Q: The target is the molybdopterin synthase sulfur carrier subunit from an unclassified Flavihumibacter: MNEQELQIQVFGQLTEVIGKTNINLPYTGTTGQFKTALLQAYPALANNRFVIAVDKQVLQEDGVILPGAKIALLPPFSGG

The starting antibody Fv, numbered sequentially along each chain: VH: EVQLLESGPELVRLGASVKVSCKASGYTFDDHDTYWVKQSHGKSLEWIGYIIPEFGVTSYNQKFKGKATLTVDKSSSTAFMHLNSLTSEDSAVYYCARYFLDDDSGKIKFYWGQGTSVTVSS VL: DIVMTQAAPSVPVTPGESVSISCRSSKSLTIFGGPALLYWFLQRPGQSPQLLIYRVSNRASGVPDRFSGSGSGTAFTLRISKVEAEDVGVYYCMQGTYNPYTFGGGTKLDVK

Predicted structure:
Amino acid sequence: MNEQELQIQVFGQLTEVIGKTNINLPYTGTTGQFKTALLQAYPALANNRFVIAVDKQVLQEDGVILPGAKIALLPPFSGG
Amino acid sequence: EVQLLESGPELVRLGASVKVSCKASGYTFDDHDTYWVKQSHGKSLEWIGYIIPEFGVTSYNQKFKGKATLTVDKSSSTAFMHLNSLTSEDSAVYYCARYFLDDDSGKIKFYWGQGTSVTVSS
Amino acid sequence: DIVMTQAAPSVPVTPGESVSISCRSSKSLTIFGGPALLYWFLQRPGQSPQLLIYRVSNRASGVPDRFSGSGSGTAFTLRISKVEAEDVGVYYCMQGTYNPYTFGGGTKLDVK
Repeated sequence: MNEQELQIQVFGQLTEVIGKTNINLPYTGTTGQFKTALLQAYPALANNRFVIAVDKQVLQEDGVILPGAKIALLPPFSGG
Repeated sequence: EVQLLESGPELVRLGASVKVSCKASGYTFDDHDTYWVKQSHGKSLEWIGYIIPEFGVTSYNQKFKGKATLTVDKSSSTAFMHLNSLTSEDSAVYYCARYFLDDDSGKIKFYWGQGTSVTVSS
Repeated sequence: DIVMTQAAPSVPVTPGESVSISCRSSKSLTIFGGPALLYWFLQRPGQSPQLLIYRVSNRASGVPDRFSGSGSGTAFTLRISKVEAEDVGVYYCMQGTYNPYTFGGGTKLDVK
């Protein structure tokens, strides 16, 4: 059984944390499942805040990810 | 080749607003973040925030929330920074910048605009 | 926010000499024992900053071999061997391990 993969574009400092500007992960159907898989594959991200965009929309809450969706990881700025 | 060309120097009155532009060329503007940096005279640099034109996404350093507003015009590949309610502490040189990593070599690059001097007078 | 400290605000140097510029962070920049996201920039008089070093010790494209970076944890050093007149300017360290990115206060290199 072959699973579809999610293609993820990475921006800013997150590219140095991950080591790439584009990555792939096995398909997950929700942003919650995606975050879990992402942190399992790239544990260093646990020390960085990031924002997830799906199909050019920044998600504020857990949502559905359809096969073929475009995902982006965006670095936020934060105060101390 | 990547170039970031900023607007010219601004002399503005206390309490007024100013808009700094940053015209990009040599890359796909819509797909890349544009950062803004402040350098007060004789002082170090501070990151203001970023914008990614394709997503309309902005993120601000907490220090600049409410002071700076970042926008883009995708048709002209130009990023803008609007500063409101200017005080003498806003007098500085403002840079736009682009940061990225090359997947093949692992090298990173920073491309900087030439800087825009903003002087706030009483 | 992470405070980056460059204790020396300026360092005079004669061409041909070597110099070291120090930078300290208020918190370790190392994650899982790997390289820190620590950068060095040079700002020559009247110019925009330019990247010299990234990830502690990697030279950016076009940066001469006389520039090298080292350090780990909270302490980092930029070394310039055989300083040239064109090396005049202010050197800034910056950390990108923690948001927001923060810069050191700068160290001016006064080349005779």

A: All structures and binding outcomes here are computed by a model, not measured.

Q: What does light F32→M + light Y54→H do? Light F32 grazes target P43, A44 and N47, and light Y54 grazes target E16.

A: It is predicted to be neutral, so the starting design remains the parent. The methionine's backbone hydrogen-bonds to target N47 and the histidine bonds to E16, with no net benefit.

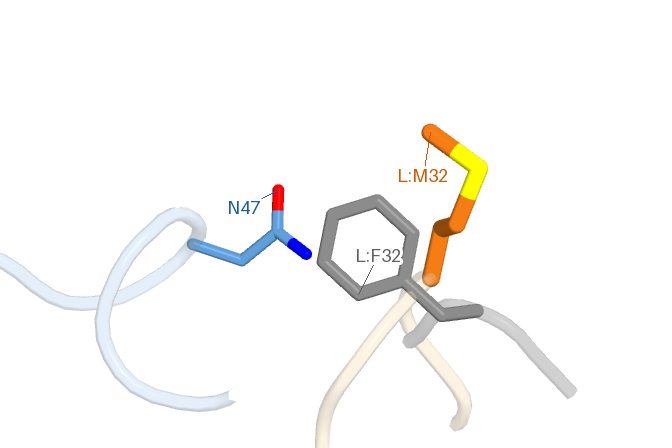
Light F32→M by target N47, with the old side chain gray, the new one orange and target residues blue. These views use one predicted model apiece and draw its polar contacts as dashes; the text counts only contacts that most of the models share.

Q: And heavy Y99→R + light I31→Y + light N99→L? Heavy Y99 lies against target G12 and hydrogen-bonds to E16, light I31 rests on N47, and light N99 brushes Q13 and P76.

A: Computed binding goes up, and this becomes the parent. The arginine forms a salt bridge with target E16 and bonds to the G12 backbone. The tyrosine stays on N47, and the leucine settles against P76. Charge pairing and nonpolar contact with proline are both plausible contributors.

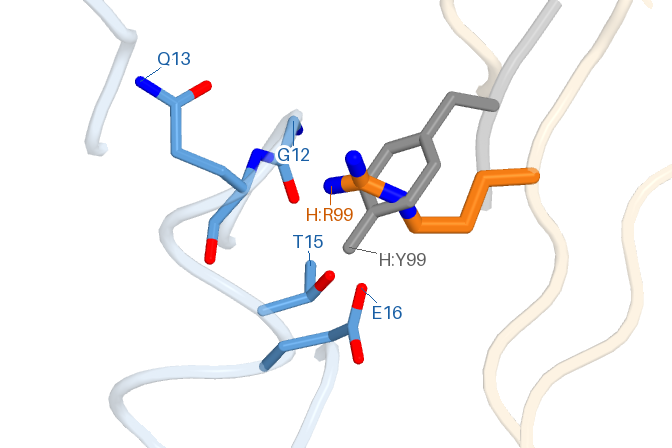
Heavy Y99→R with target G12, Q13, T15 and E16.

Q: Heavy D31 skims target Q9 and F11, while heavy T58 shares a backbone hydrogen bond with S78. What about heavy D31→I + T58→E?

A: Predicted binding is essentially unchanged, and the parent stays. The isoleucine finds no steady partner and the glutamate loses the S78 bond, suggesting that neither original contact matters much.

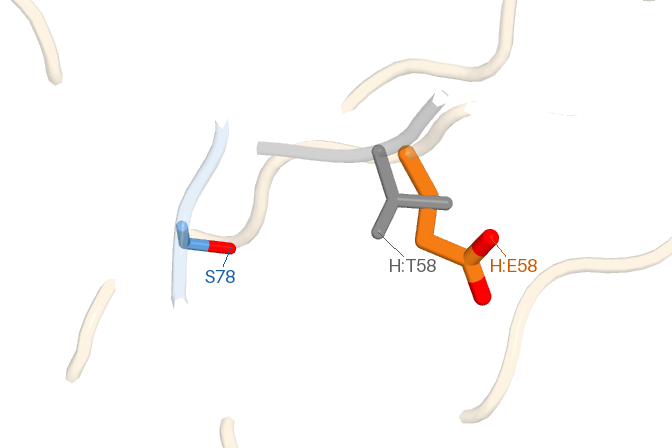
Heavy T58→E near target S78.

Q: How does heavy D33→E + I108→L fare? The aspartate bonds to target G12's backbone, and the isoleucine sits against E16.

A: It comes out ahead in the prediction and is the new parent. Both replacements keep those contacts, while neighbors gain some and lose others. The contacts offer no clear explanation.

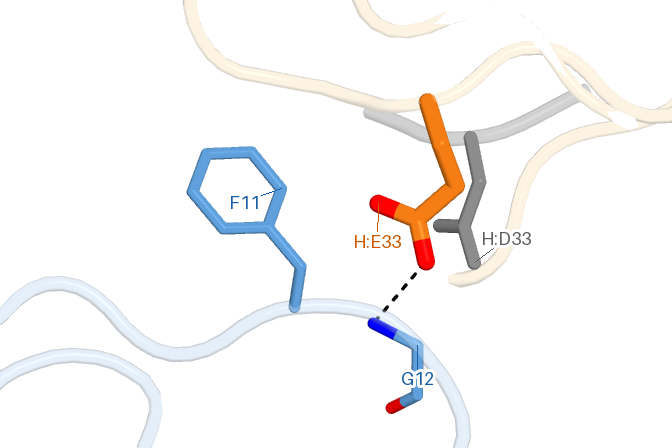
Heavy D33→E with target F11 and G12.

Q: Consider heavy Y35→F + L101→M. The tyrosine just reaches target G12, and the leucine covers T15, G19, K20 and T21.

A: Predicted binding is weaker, so both are dropped. Methionine keeps the leucine's partners and adds target E16, but phenylalanine loses touch. Heavy R99 and Y50 also lose their bonds to the target backbone, so removing the hydroxyl may unsettle a polar network.

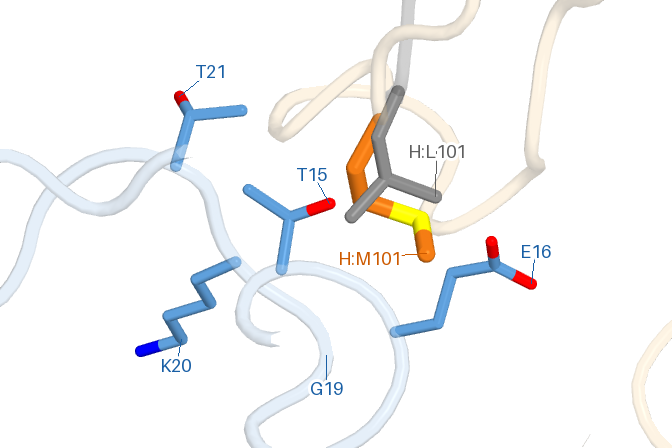
Heavy L101→M with target T15, E16 and G19 to T21.

Q: What about heavy L101→R + light Y31→N + light L99→Y? Heavy L101 covers that same patch, light Y31 touches target N47 and bonds to N48, and light L99 rests on P76.

A: This is predicted to be deleterious, and the parent stands. The arginine makes a salt bridge to target E16, but light Y39 loses its hold there, perhaps through competition. The asparagine gives up the N48 bond, while the new tyrosine touches P76 and S78.

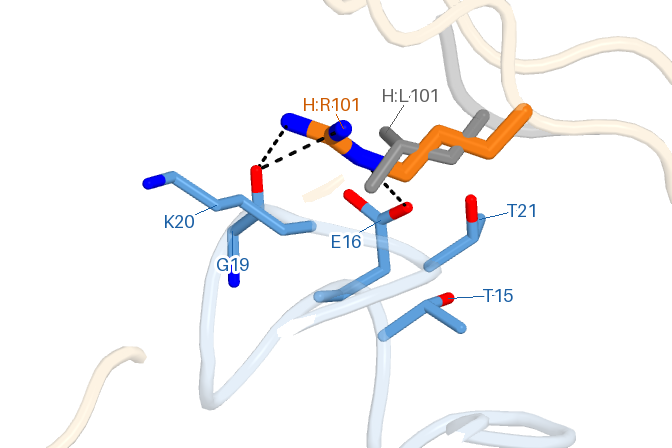
Heavy L101→R with target T15, E16 and G19 to T21.

Q: Heavy I52 leans on target F11, and heavy R99 pairs with E16 and touches G12 and Q13. What does heavy I52→W + R99→M do?

A: Computed binding drops sharply, and neither is kept. Methionine retains only target G12 and cannot form the salt bridge. Tryptophan moves to L74 and P75, while heavy Y50 loses P75. Lost charge and crowding could each be responsible.

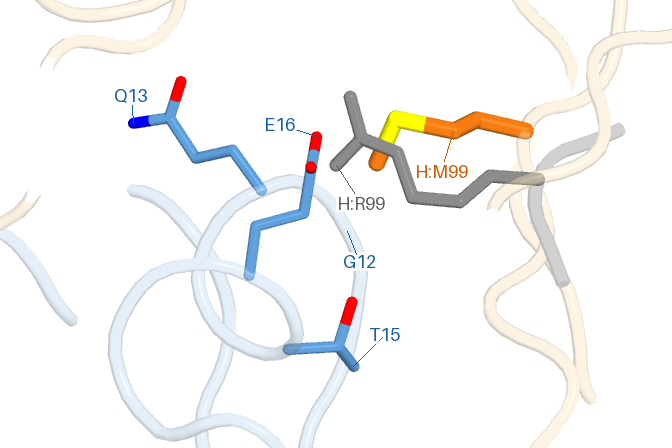
Heavy R99→M with target G12, Q13, T15 and E16.

Q: And heavy T58→I + light L37→D? The threonine hardly reaches target F77, and the leucine contacts Q13.

A: By the model, this design is far less likely to bind, so it is discarded. The isoleucine stays marginal. The aspartate still touches target Q13 but puts a negative charge beside E16, making repulsion the likely cost.

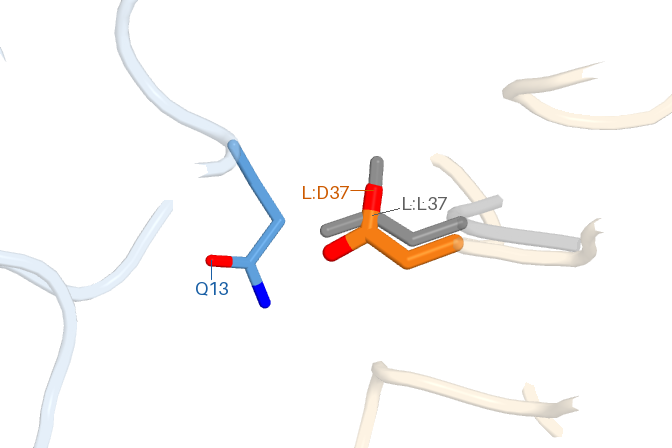
Light L37→D by target Q13.

Q: Take light Y31→R + P35→I + L99→Y. The old residues touch target N47 and N48, V17, and P76, respectively.

A: The prediction is level with the parent, which stays. Arginine keeps the bond to target N48, isoleucine stays on V17, and tyrosine has no steady contact. These positions appear fairly tolerant.

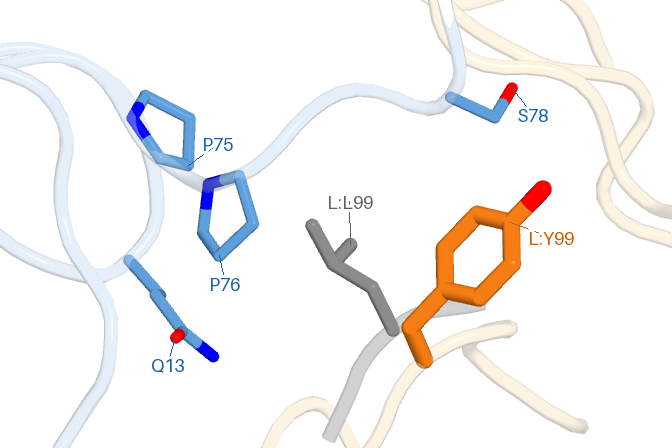
Light L99→Y with target Q13, P75, P76 and S78.

Q: What about heavy L101→D + heavy D103→H + light Y31→R? Heavy L101 spans target T15 and G19 to T21, heavy D103 touches K20 and bonds to T21 and N22, and light Y31 meets N47 and N48.

A: Predicted binding is much weaker, and the design is set aside. The new aspartate reaches only target T21, the histidine disengages, and the arginine bonds to N47's backbone. Since that arginine also appears in a neutral design, the loosened grip of CDR-H3 is the likelier cause.

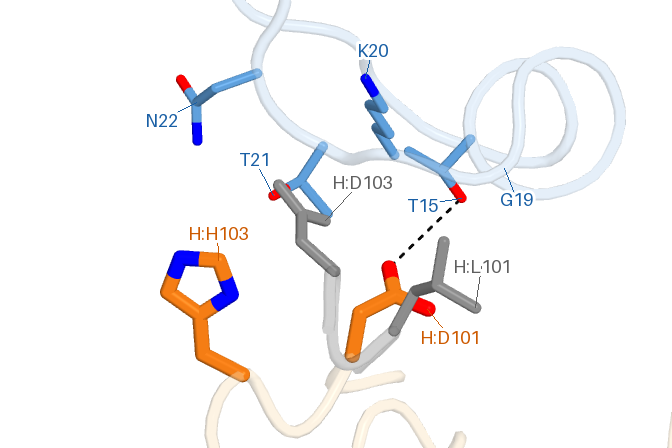
Heavy L101→D + D103→H with target T15 and G19 to N22.

Q: Light L37 touches target Q13, and light L99 touches P76. How does light L37→F + L99→K compare?

A: Computed binding holds steady, leaving the parent in place. Phenylalanine spreads over target Q13, E16 and V17, and lysine bonds to P76's backbone. Heavy Y50 loses P75, which may offset those gains.

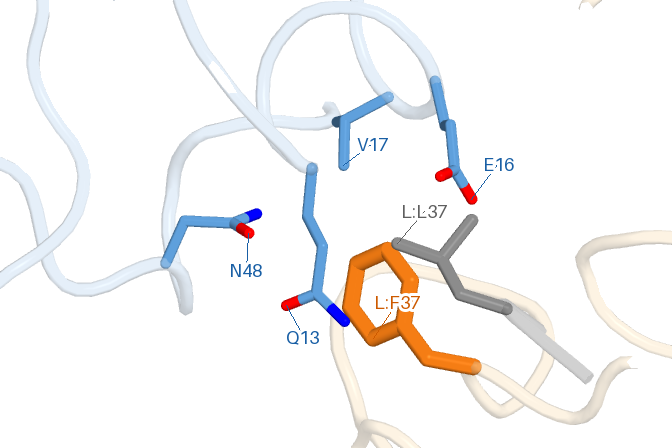
Light L37→F with target Q13, E16, V17 and N48.

Q: And heavy S59→V + heavy D103→S + light P100→G? Heavy S59 touches target F77 and bonds to S78, heavy D103 holds K20 to N22, and light P100 has no steady partner.

A: It comes out behind in the prediction and is not kept. Glycine gains a backbone bond with target P76, but valine retains only F77, and the short serine loses the aspartate's whole network. Those missing hydrogen bonds probably outweigh the gain.

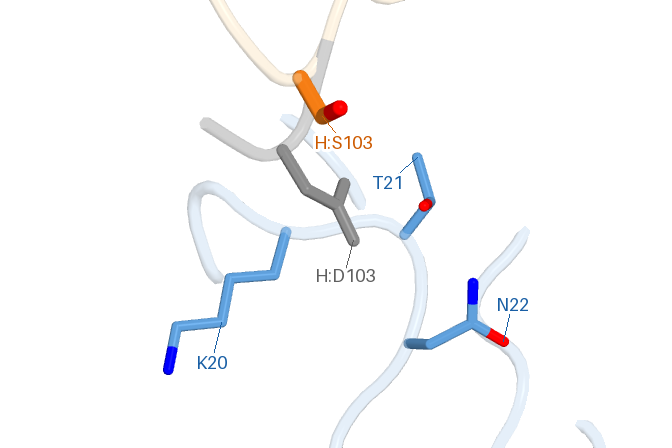
Heavy D103→S with target K20, T21 and N22.

Q: What does heavy F55→W + heavy L101→H + light T97→F do? Heavy F55 lies on target F11, A53, K56 and A72, heavy L101 covers T15 and G19 to T21, and light T97 makes no lasting contact.

A: It is predicted to be beneficial and becomes the parent. Tryptophan keeps the old partners, adds target K70 and I71, and hydrogen-bonds to Q9. Its larger ring and NH group seem suited to this largely nonpolar patch with a polar rim. Histidine touches T15, E16 and G19. Light F97 rests on N47 and bonds through its backbone to Q13, so it may share the credit.

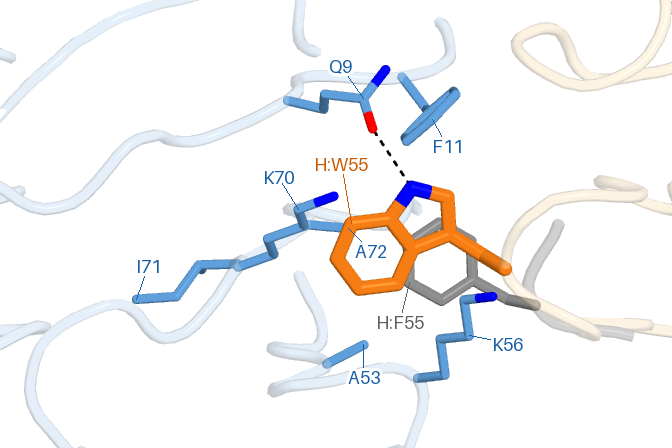
Heavy F55→W with target Q9, F11, A53, K56 and K70 to A72.

Q: What about heavy I52→T + W55→L + T58→Q? The isoleucine touches target F11, the tryptophan fills the patch just described, and the threonine has no stable contact.

A: Computed binding goes down, so the parent is retained. The new threonine keeps target F11, and glutamine finds nothing. Leucine picks up L74 but loses Q9, A53, K70 and I71, probably because it is too small for the patch and has no side-chain hydrogen-bond donor.

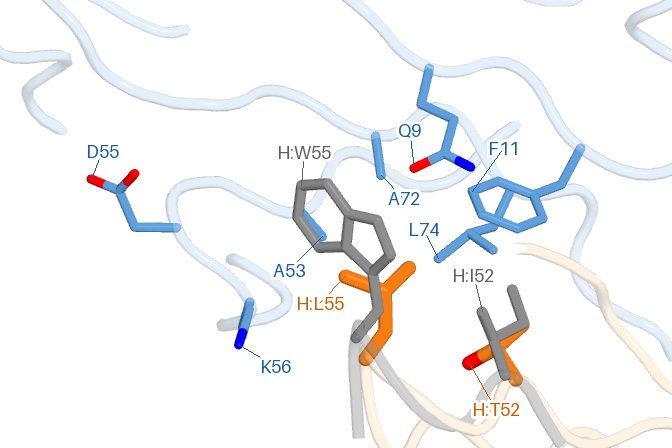
Heavy W55→L + I52→T with target Q9, F11, A53, D55, K56, A72 and L74.

Q: Consider heavy H101→L + light P35→T + light Y98→E. The histidine contacts target T15, E16 and G19, the proline sits on V17, and the tyrosine skims Q13 and S78.

A: The set is predicted to be neutral and is not adopted. Leucine trades target E16 for K20, threonine lets go of V17, and glutamate stays peripheral. This suggests that the histidine is not the main source of the earlier gain.

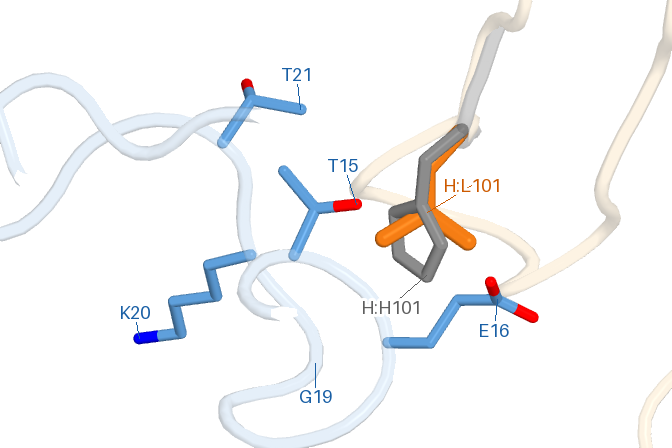
Heavy H101→L with target T15, E16 and G19 to T21.

Q: And heavy W55→F + light L37→Y + light P100→F? Heavy W55 bonds to target Q9 and covers the F11 patch, light L37 touches Q13 and E16, and light P100 meets F77.

A: It falls far behind in the prediction, and the parent stays. Heavy F55 loses target Q9, K70 and I71. Light Y37 leaves E16 for V17 and a bond to N48, and light F100 loses F77. The smaller ring at heavy 55 probably contributes, but the mutations cannot be separated.

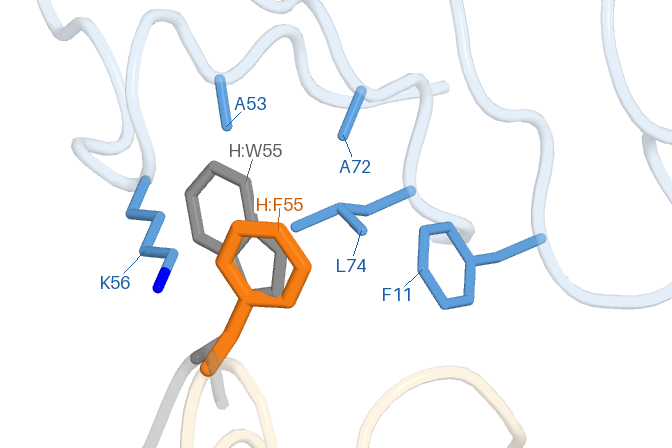
Heavy W55→F with target F11, A53, K56, A72 and L74.

Q: How about heavy V57→I + heavy H101→L + light Y31→K? These residues currently touch target L74, the T15–E16–G19 patch, and N47, respectively.

A: Predicted binding is about the same, so nothing carries forward. Isoleucine keeps target L74, leucine again swaps E16 for K20, and lysine makes no steady contact. The tyrosine's contact seems dispensable here.

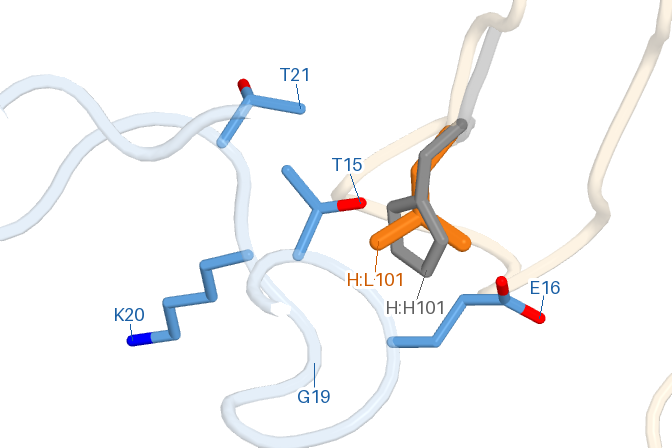
Heavy H101→L with target T15, E16 and G19 to T21.

Q: Which design is best overall?

A: The current parent, with heavy D33→E + F55→W + Y99→R + L101→H + I108→L and light I31→Y + T97→F + N99→L. It has a confidently modelled interface and is predicted to bind far better than the start.

Its sequence: VH: EVQLLESGPELVRLGASVKVSCKASGYTFDDHETYWVKQSHGKSLEWIGYIIPEWGVTSYNQKFKGKATLTVDKSSSTAFMHLNSLTSEDSAVYYCARRFHDDDSGKLKFYWGQGTSVTVSS VL: DIVMTQAAPSVPVTPGESVSISCRSSKSLTYFGGPALLYWFLQRPGQSPQLLIYRVSNRASGVPDRFSGSGSGTAFTLRISKVEAEDVGVYYCMQGFYLPYTFGGGTKLDVK

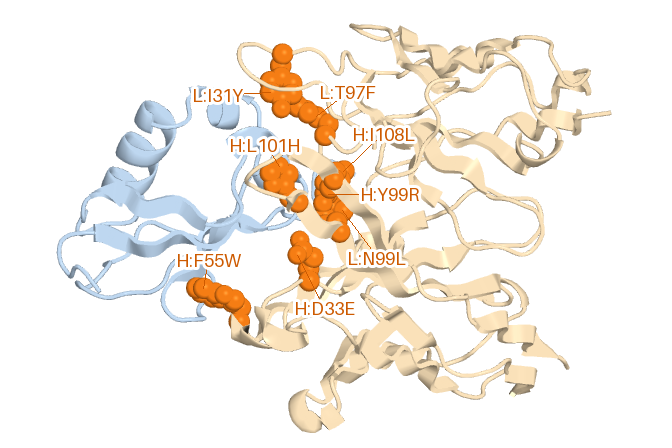
The final complex, target pale blue and binder pale orange, with side chains changed from the start as orange spheres.

Q: What does this target want from a binder?

A: Mutations come in groups, so each residue's role is an inference. The predictions favor positive and hydrogen-bonding partners for target E16, supplied by heavy R99, light R55 and light Y39, with a nonpolar neighbor at light 37. They favor tryptophan at heavy 55 over the target's F11–A72 patch, flanked by heavy I52 and by heavy E54 pairing with K56.

Hydrogen bonds from heavy E33 to target G12 and heavy D103 to T21 anchor the modelled pose, and leucine or histidine suits heavy 101. Heavy Y50, light L99 and light P100 line the target's P75–F77 loop, while light F97 and Y101 hold Q13.

The predictions disfavor an acid beside target E16, a smaller residue at heavy 55, a charge at heavy 101, and replacing heavy R99 or D103.